Biochemist: The target is a bacterial dinitrogenase iron-molybdenum cofactor biosynthesis protein, and the sequence here may be only one domain of it. The binder is a nanobody, and both chains are numbered sequentially from their first residue.
Target sequence: MKVCITARGEGLTAEVDPTFGRAAYFVFVDTETGTLESVANVPGAHGAGVQAAQTVAEKGATVVITGSVGPNAYQGLAAAGVEMYTGATGTVKEALDAFSTGRLTRSGGATGARHGGGGGRGIQ
Starting nanobody: QVQLVESGGGLVQAGGSLRLSCAASGFTEDPYLMAWYRQAPGKEREWVAAIIISGGSTKYADSVKGRFTISRDNAKNTVYLQMNSLKPEDTAVYYCYVLYDSPYWGQGTQVTVSA

Predicted structure:
Amino acid sequence: MKVCITARGEGLTAEVDPTFGRAAYFVFVDTETGTLESVANVPGAHGAGVQAAQTVAEKGATVVITGSVGPNAYQGLAAAGVEMYTGATGTVKEALDAFSTGRLTRSGGATGARHGGGGGRGIQ
Amino acid sequence: QVQLVESGGGLVQAGGSLRLSCAASGFTEDPYLMAWYRQAPGKEREWVAAIIISGGSTKYADSVKGRFTISRDNAKNTVYLQMNSLKPEDTAVYYCYVLYDSPYWGQGTQVTVSA
């Protein structure tokens, strides 16, 4: 499977960027083949959370590993069928290791999830 | 510096077995993943099997599932590929691959399976 980790730079030694929508980079790792790709997060016409969700889905990731996911990003990732694991800290490699050993919390939409139209909170 | 030392390739008859080894060194911490790839003449390099070091999860390409087993030495960054029930289509150069801070490749070892 292809996983996306939000990062402050490229590669496995970069620090996790804790805010999904405004992360500096997306680091993609295929957990079967071990292939690695780092992609700079580029501002788009949509809000940061929505565009980040589009970028991740278009790259074929089925999992996101990050610190936190805002309501708009959550909705975008969920609509694309992308699983979310939150609470990641340290380096990208440390986050991957924690994911591999079941030490990250899978987001089920508990906190920060919103129902109905337009949220009153900030976008992410 | 990171070094990958492959061994165990050779010529074997169909139905036979081989065990490949890859000794990886030059790491101060465990790598994320170790894997085997192969490249047959005239074909693209293809993934064969992998092990995620943390937790020990293993994965296999469909073409080798049930015949090949990837494993790791408990004490060190040495990975093995046990290849059973070998077929002529398994003939390839087999490469060790390590994802540590970045990708690293071995030199490759030839496996030839004769009818």
């Amino acid at each position: 499977m292809k996983v996306c980790i939000t990062a402050r730079g490229e590669g496995l030694t970069a620090e996790v960027d804790p805010t999904f929508g405004r992360a500096a980079y997306f680091v993609f790792v295929d957990t079967e083949t071990g292939t690695l790709e780092s992609v700079a997060n580029v501002p788009g016409a949509h809000g940061a959370g929505v565009q980040a969700a589009q970028t991740v889905a278009e790259k074929g990731a089925t999992v996101v590993i990050t610190g936190s996911v805002g309501p708009n990003a959550y909705q975008g990732l969920a609509a694309a069928g992308v699983e979310m694991y939150t609470g990641a800290t340290g380096t990208v490699k440390e986050a991957l290791d924690a994911f591999s050993t079941g030490r990250l919390t899978r987001s089920g939409g508990a906190t920060g999830a919103r129902h109905g139209g337009g949220g009153g909170r900030g976008i992410q | 510096q990171v070094q990958l030392v492959e061994s165990g390739g050779g010529l074997v008859q169909a139905g036979g077995s081989l065990r490949l080894s890859c000794a990886a060194s030059g790491f101060t911490e465990d790598p994320y993943l170790m894997a085997w790839y192969r490249q047959a003449p005239g074909k693209e390099r293809e993934w064969v099997a992998a092990i995620i070091i943390s937790g020990g999860s293993t994965k296999y390409a469909d073409s080798v599932k049930g015949r090949f087993t990837i494993s790791r030495d408990n004490a060190k960054n040495t990975v093995y590929l046990q290849m059973n029930s070998l077929k002529p289509e398994d003939t390839a150069v087999y490469y060790c691959y390590v994802l540590y801070d970045s990708p690293y490749w071995g030199q490759g070892t030839q496996v030839t399976v004769s009818a």
Where on the target does the nanobody sit?

Structural biologist: On a surface built from three pieces of the target: the loop at Gly11 to Thr13, the stretch from Val29 to Leu36, and a helix carrying Lys93, Leu96, Asp97, Ser100 and Thr101. In the starting model, CDR1 and CDR2 of the binder face the helix and the Thr31 to Thr33 loop, while CDR3 reaches Leu12, Gly34 and Leu36. Framework residues Tyr37 and Trp47 also hold the loop, through side-chain hydrogen bonds to the backbone of Thr33 and Glu32. All of this, structures and binding effects alike, is inferred by computation; none of it has been observed in an experiment.

Biochemist: Start with CDR1. Does the Tyr32→Ser variant enhance binding of the binder to the target?

Structural biologist: No, it is predicted to reduce binding, by a large margin, so the parent stays. In the parent, Tyr32 packs against the target's Val29 and Leu96. With Ser32 the model finds no binding arrangement it can trust. Probably a small polar side chain cannot replace the aromatic ring against these nonpolar residues.

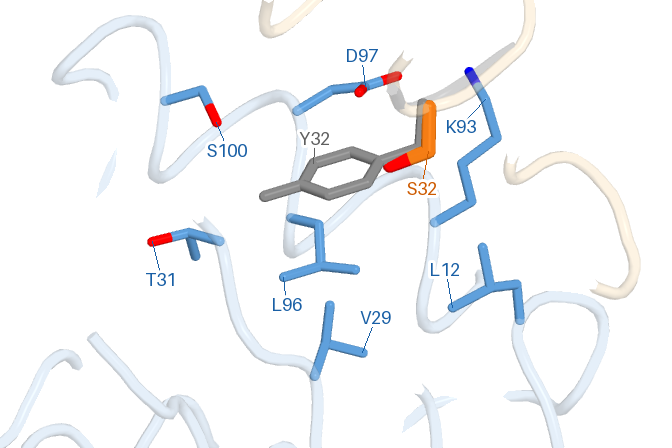
Close-up of Tyr32→Ser laid onto the earlier design's pose, old side chain gray, new one orange, and target residues including Val29, Lys93 and Leu96 blue. Here and below, any dashes link polar atoms that lie close in one sampled model; the discussion ignores those that don't recur across predictions.

Biochemist: Now CDR2. Is binding to the target diminished in the Gly55→Asn variant?

Structural biologist: Yes, greatly diminished by prediction, and the parent is kept. Gly55 only grazes the target's Thr101, and with Asn55 the modelled complex is no longer dependable. So slight a contact doesn't explain so large a loss.

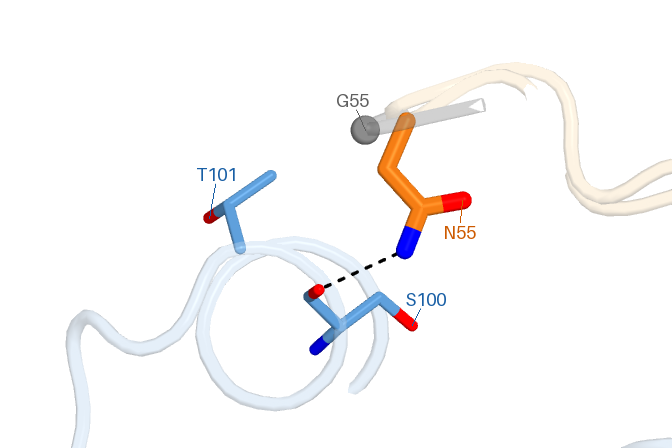
Close-up of Gly55→Asn with the target's Ser100 and Thr101.

Biochemist: Back to CDR1. Is the Tyr32→Trp variant a stronger binder than the parent?

Structural biologist: No, it is predicted to be far weaker, and the parent is unchanged. Trp32 keeps an aromatic side chain where Tyr32 met Val29 and Leu96, yet the prediction loses its grip on the pose. The larger ring system may simply be too big for the space.

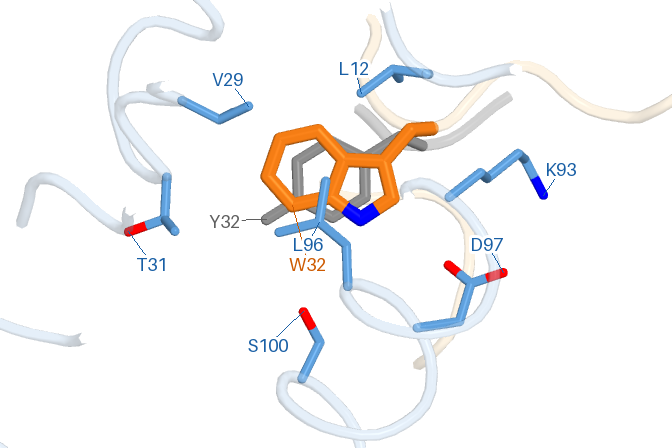
Close-up of Tyr32→Trp with target residues including Val29, Lys93 and Leu96.

Biochemist: Does the neighboring Pro31→Phe variant show enhanced affinity over the parent?

Structural biologist: No, its predicted affinity is plainly diminished, so Pro31 stays. Both Pro31 and Phe31 make only marginal contact with the target's Lys93. The variant even gains a backbone-to-backbone hydrogen bond between the binder's Asp101 and the target's Leu12, so the listed contacts don't account for the loss.

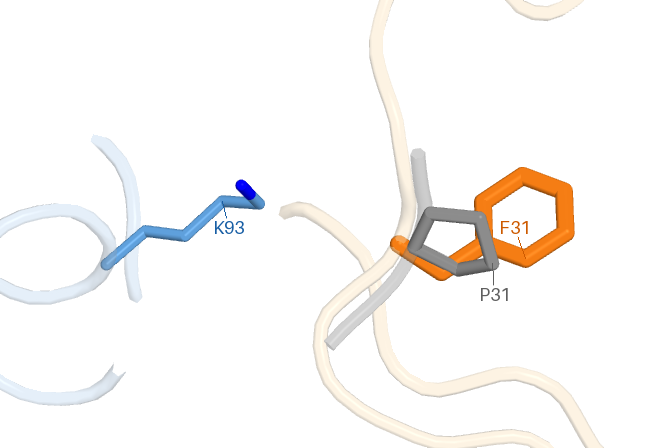
Close-up of Pro31→Phe with the target's Lys93.

Biochemist: Moving to CDR3, can you tell me, please, whether binding to the target gets worse or better with the Tyr100→Phe variant?

Structural biologist: Worse, most likely, and by a lot; the parent remains. The substitution removes only a hydroxyl, from a residue that just touches the target's Leu12. Even so, no reliable pose comes out of the prediction, and the contacts give no clear reason.

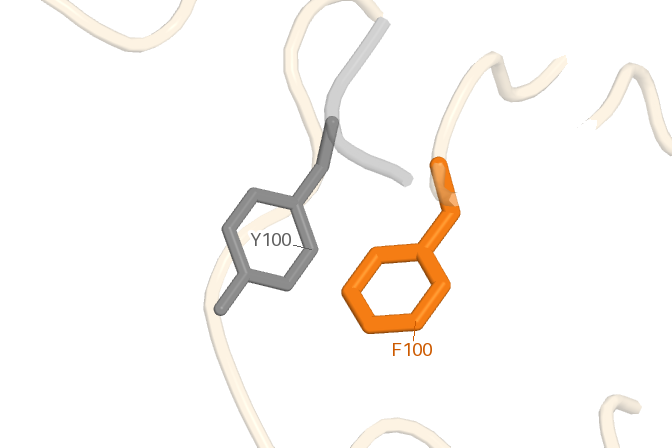
Close-up of Tyr100→Phe, with no target residue near enough to be drawn.

Biochemist: Tell me whether Tyr97→Leu, also in CDR3, affects how the binder binds the target.

Structural biologist: It seems to: binding weakens greatly in the prediction, and the parent stands. The Tyr97 side chain hydrogen-bonds to the backbone of the target's Gly34 and packs on that residue. Leu97 can still offer nonpolar bulk but cannot form that hydrogen bond, which probably contributes to the collapse of a trustworthy pose.

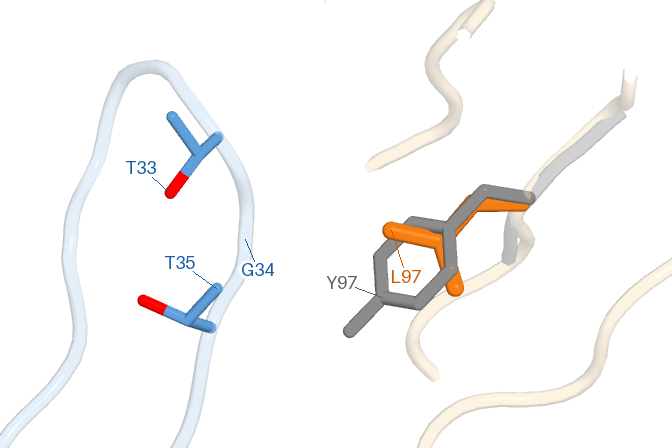
Close-up of Tyr97→Leu laid onto the earlier design's pose, with the target's Thr33, Gly34 and Thr35.

Biochemist: Does the CDR2 variant Ser54→Val enhance binding of the binder to the target?

Structural biologist: Yes, it is predicted to enhance binding, so Val54 joins the parent. Residue 54 packs on the target's Asp97 before and after. Around it, the binder's Tyr32 gains packing on Lys93, while Leu33 gives up Thr33 and Ile52 gives up Thr31. The gain may come from valine's larger nonpolar surface, though the contacts shift in both directions.

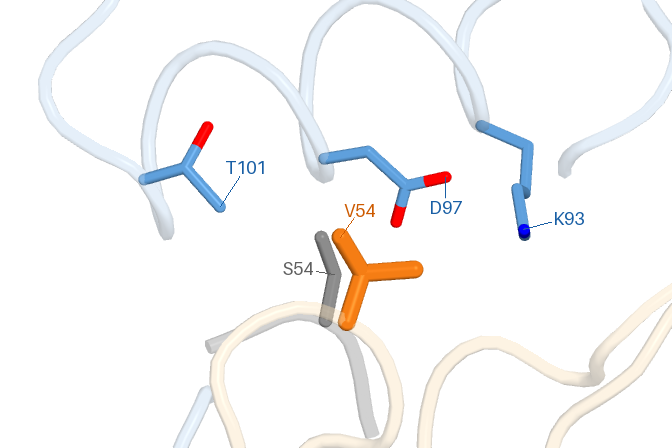
Close-up of Ser54→Val with the target's Lys93, Asp97 and Thr101.

Biochemist: With Val54 in place, is binding to the target diminished in the Tyr100→His variant?

Structural biologist: Yes, plainly diminished by prediction, and Tyr100 is retained. Tyrosine and histidine alike make only a glancing contact with the target's Leu12, so the contacts don't show why histidine does worse.

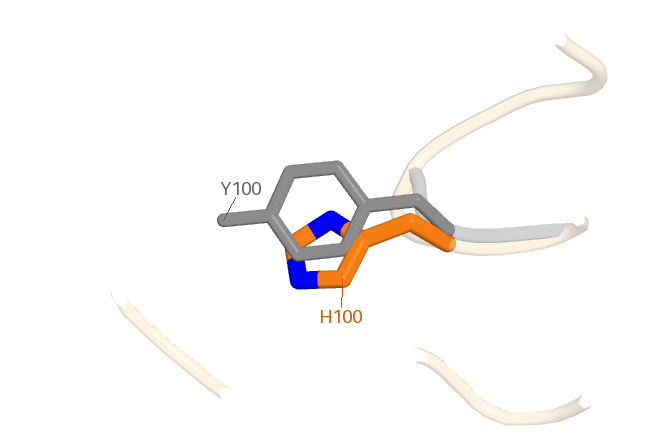
Close-up of Tyr100→His, with no target residue near enough to be drawn.

Biochemist: Is the Pro31→Asp variant a stronger binder than the parent?

Structural biologist: No, it is predicted to be much weaker, and Pro31 stays. An acid beside the target's Lys93, which Pro31 only skims, might look attractive on charge alone. Yet the model cannot place the complex with confidence. One possible reason is repulsion from the target's own acids nearby, Glu94 and Asp97.

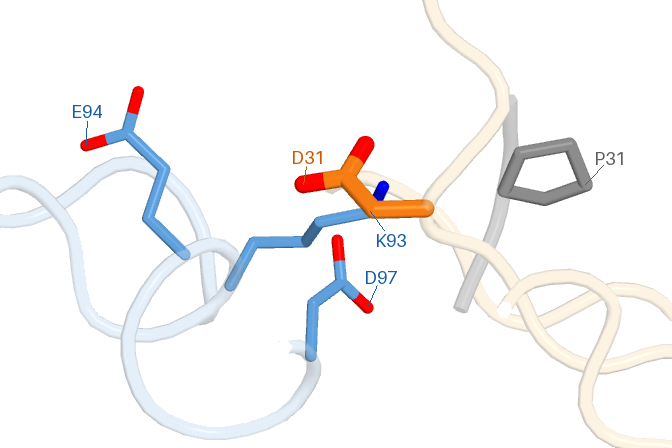
Close-up of Pro31→Asp laid onto the earlier design's pose, with the target's Lys93, Glu94 and Asp97.

Biochemist: Does the Tyr97→Trp variant show enhanced affinity over the parent?

Structural biologist: No, the predicted affinity is sharply diminished, so Tyr97 is kept. Tryptophan retains aromaticity and could in principle still hydrogen-bond, but the contact with Gly34 is no longer modelled reliably. Its greater size is a likely problem; together with the leucine result, this suggests that tyrosine's combination of size and polarity suits the spot.

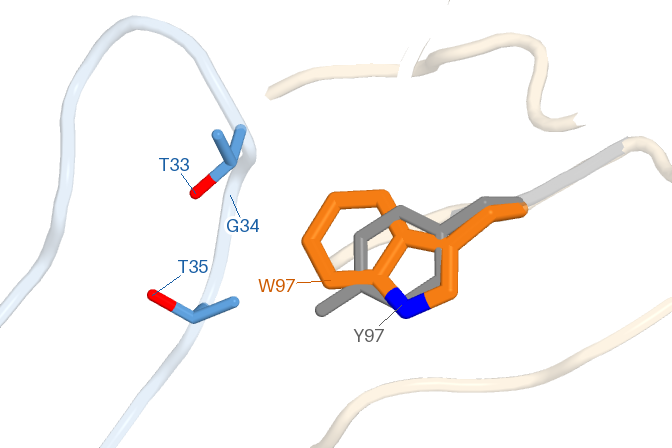
Close-up of Tyr97→Trp laid onto the earlier design's pose, with the target's Thr33, Gly34 and Thr35.

Biochemist: Gly55→Asn comes round again, this time on the parent with Val54. Can you tell me, please, whether binding to the target gets worse or better?

Structural biologist: Better, most likely, and Asn55 is carried forward alongside Val54. Where Gly55 only brushed Thr101, the Asn55 side chain now hydrogen-bonds to the backbone of the target's Ser100, and Val54 adds packing on Thr101. The polar side chain probably helps through that bond. The same substitution fared badly with Ser54, so its predicted benefit appears to depend on its surroundings.

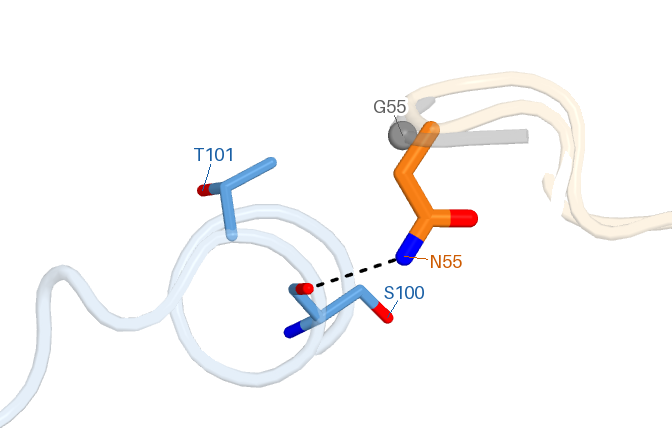
Close-up of Gly55→Asn on the Val54 parent, with the target's Ser100 and Thr101.

Biochemist: Tell me whether Tyr32→Gly affects how the binder binds the target.

Structural biologist: It seems to: binding weakens severely in the prediction, and the parent holds. Tyr32 by now packs on the target's Leu12, Val29, Lys93 and Leu96. Glycine has no side chain to cover them, which likely explains why no convincing pose survives.

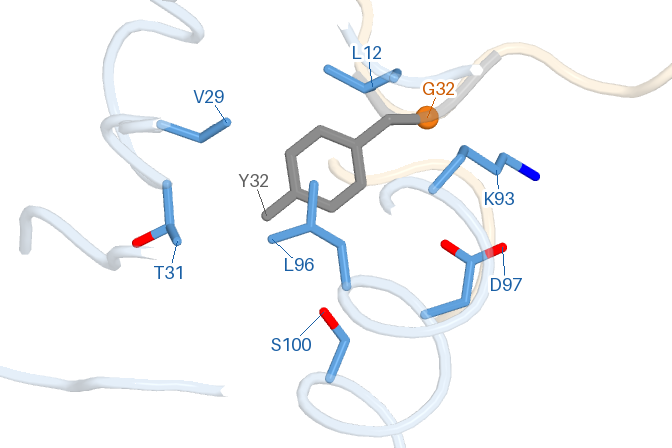
Close-up of Tyr32→Gly laid onto the earlier design's pose, with target residues including Leu12, Val29, Lys93 and Leu96.

Biochemist: Does the Pro31→Ala variant enhance binding of the binder to the target?

Structural biologist: No, binding is predicted to be essentially unaltered, so the parent keeps Pro31. Alanine skims Lys93 much as proline does. Swapping one small nonpolar residue for another probably changes little at so light a contact.

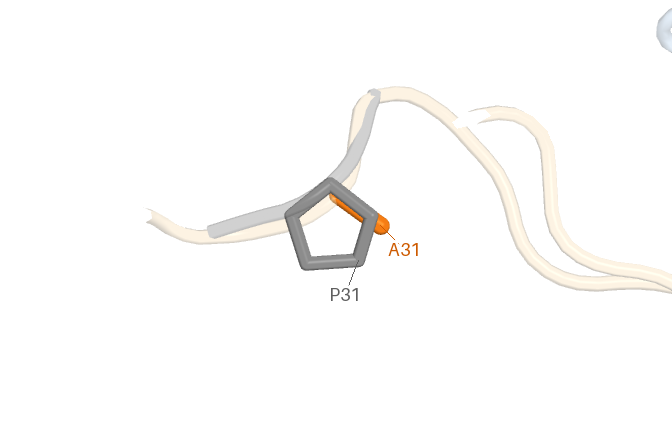
Close-up of Pro31→Ala, with no target residue near enough to be drawn.

Biochemist: Is binding to the target diminished in the CDR3 variant Leu99→Met?

Structural biologist: Yes, very much diminished by prediction, and Leu99 remains. In the parent, Leu99 packs on the target's Leu12, Gly34 and Leu36. In the variant the binder is modelled in a different pose, with Met99 against Asn72, Gln75 and Gly76. Both side chains are nonpolar, so leucine's particular shape may matter here.

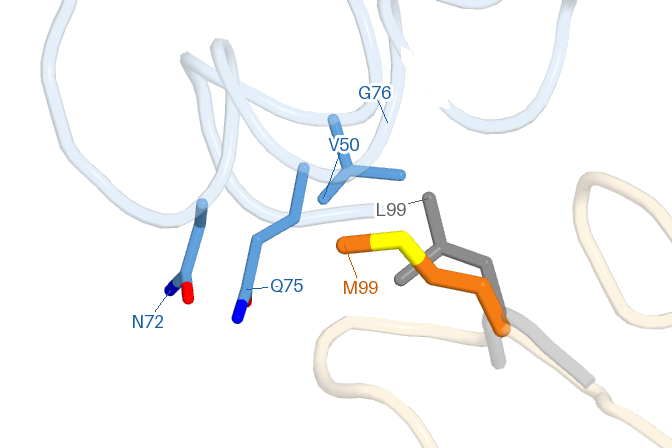
Close-up of Leu99→Met, with the old binder laid onto the new pose and the target's Val50, Asn72, Gln75 and Gly76.

Biochemist: Is the Val54→Ala variant a stronger binder than the parent?

Structural biologist: No, it is predicted to be plainly weaker, so Val54 stays. Alanine still packs on Asp97 but loses Thr101, probably because it is smaller. Asn55 gains packing on Ser100, while the backbone hydrogen bond between the binder's Asp101 and the target's Leu12 disappears.

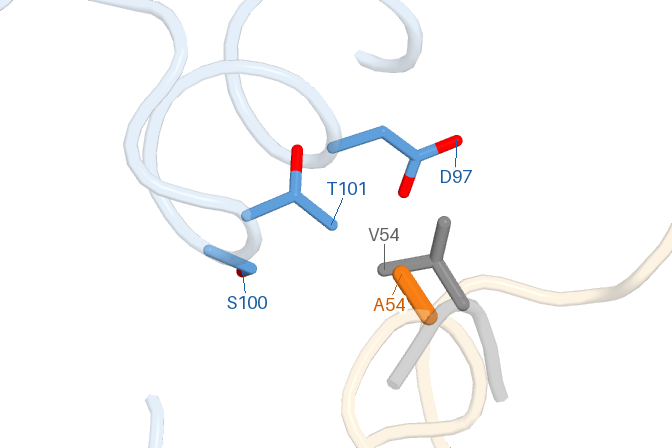
Close-up of Val54→Ala with the target's Asp97, Ser100 and Thr101.

Biochemist: Does the Tyr100→Gln variant show enhanced affinity over the parent?

Structural biologist: No, the predicted affinity is comparable, and the parent keeps Tyr100. Glutamine touches Leu12 as lightly as tyrosine does. An aromatic ring therefore seems dispensable here, although that leaves the losses with phenylalanine and histidine unexplained.

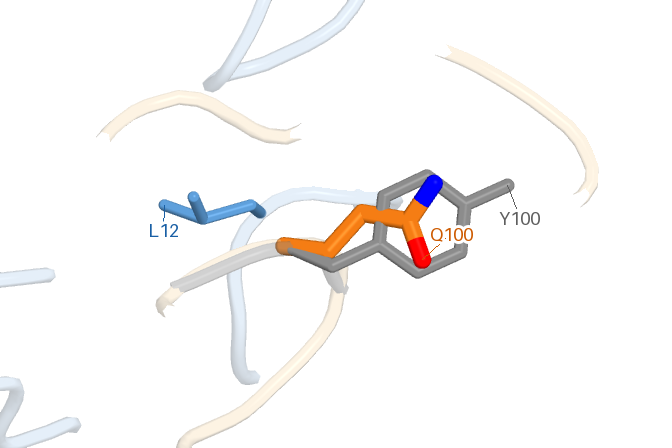
Close-up of Tyr100→Gln with the target's Leu12.

Biochemist: Near the end of CDR3, can you tell me, please, whether binding to the target gets worse or better with the Ser102→Arg variant?

Structural biologist: Better, most likely, and Arg102 enters the parent with Val54 and Asn55. Serine and arginine both make only slight contact with the target's Leu36, so the contacts don't reveal where the gain comes from.

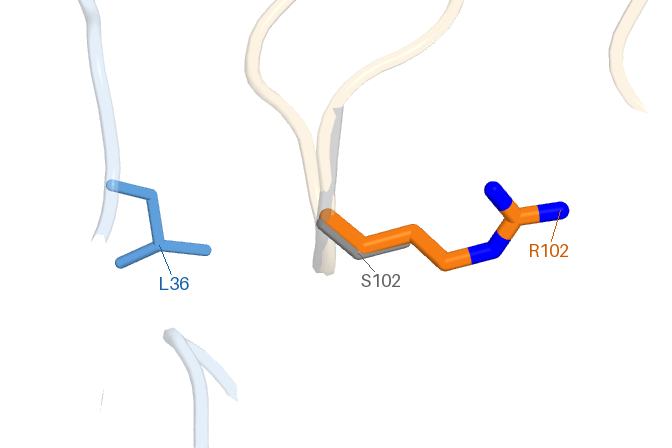
Close-up of Ser102→Arg with the target's Leu36.

Biochemist: Tell me whether Tyr32→Phe affects how the binder binds the target.

Structural biologist: It seems to: binding weakens plainly in the prediction, and Tyr32 is retained. Phenylalanine packs on the same Val29, Lys93 and Leu96. Only the hydroxyl is gone, so it may contribute something the contacts don't capture.

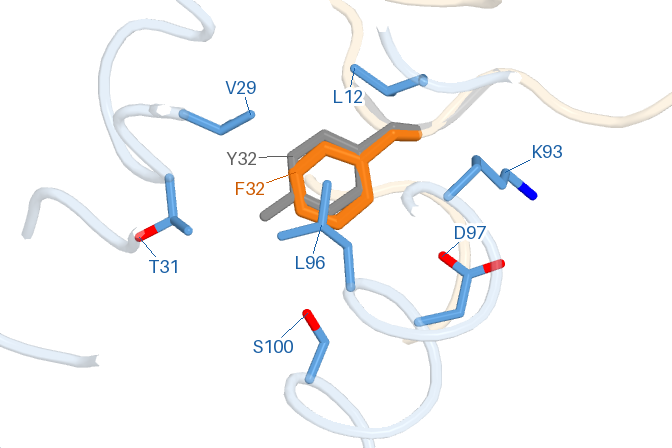
Close-up of Tyr32→Phe with target residues including Val29, Lys93 and Leu96.

Biochemist: Which design stands at the end?

Structural biologist: The parent carrying Ser54→Val, Gly55→Asn and Ser102→Arg, which is predicted to bind far better than the starting nanobody.
Final design: QVQLVESGGGLVQAGGSLRLSCAASGFTEDPYLMAWYRQAPGKEREWVAAIIIVNGSTKYADSVKGRFTISRDNAKNTVYLQMNSLKPEDTAVYYCYVLYDRPYWGQGTQVTVSA

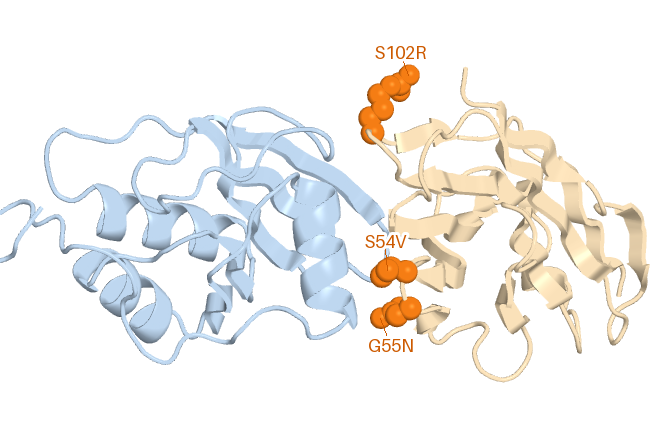
The whole final complex, target pale blue and binder pale orange, with the side chains that differ from the start shown as orange spheres.

Biochemist: So what does this target want from a binder?

Structural biologist: The predictions favor a tyrosine at position 32 against Val29, Lys93 and Leu96: serine, glycine and tryptophan all lose heavily, and phenylalanine loses less. They favor tyrosine at 97 too, where it can both pack on Gly34 and hydrogen-bond to its backbone, and leucine at 99 in the nonpolar patch of Leu12 and Leu36.

Facing the helix, position 54 does best with valine, ahead of serine and alanine. Asparagine at 55 can reach the backbone of Ser100, but its benefit is predicted only with Val54 present. At 31, keep a small nonpolar residue, proline or alanine, and avoid aspartate and phenylalanine. Position 100 tolerates glutamine but not phenylalanine or histidine, for reasons that remain unclear, and arginine at 102 is favored without a visible cause.

Asp30, Tyr37, Trp47 and Lys59 also contact the target in the final model, but no substitution tests them, so leaving them alone is caution rather than a finding.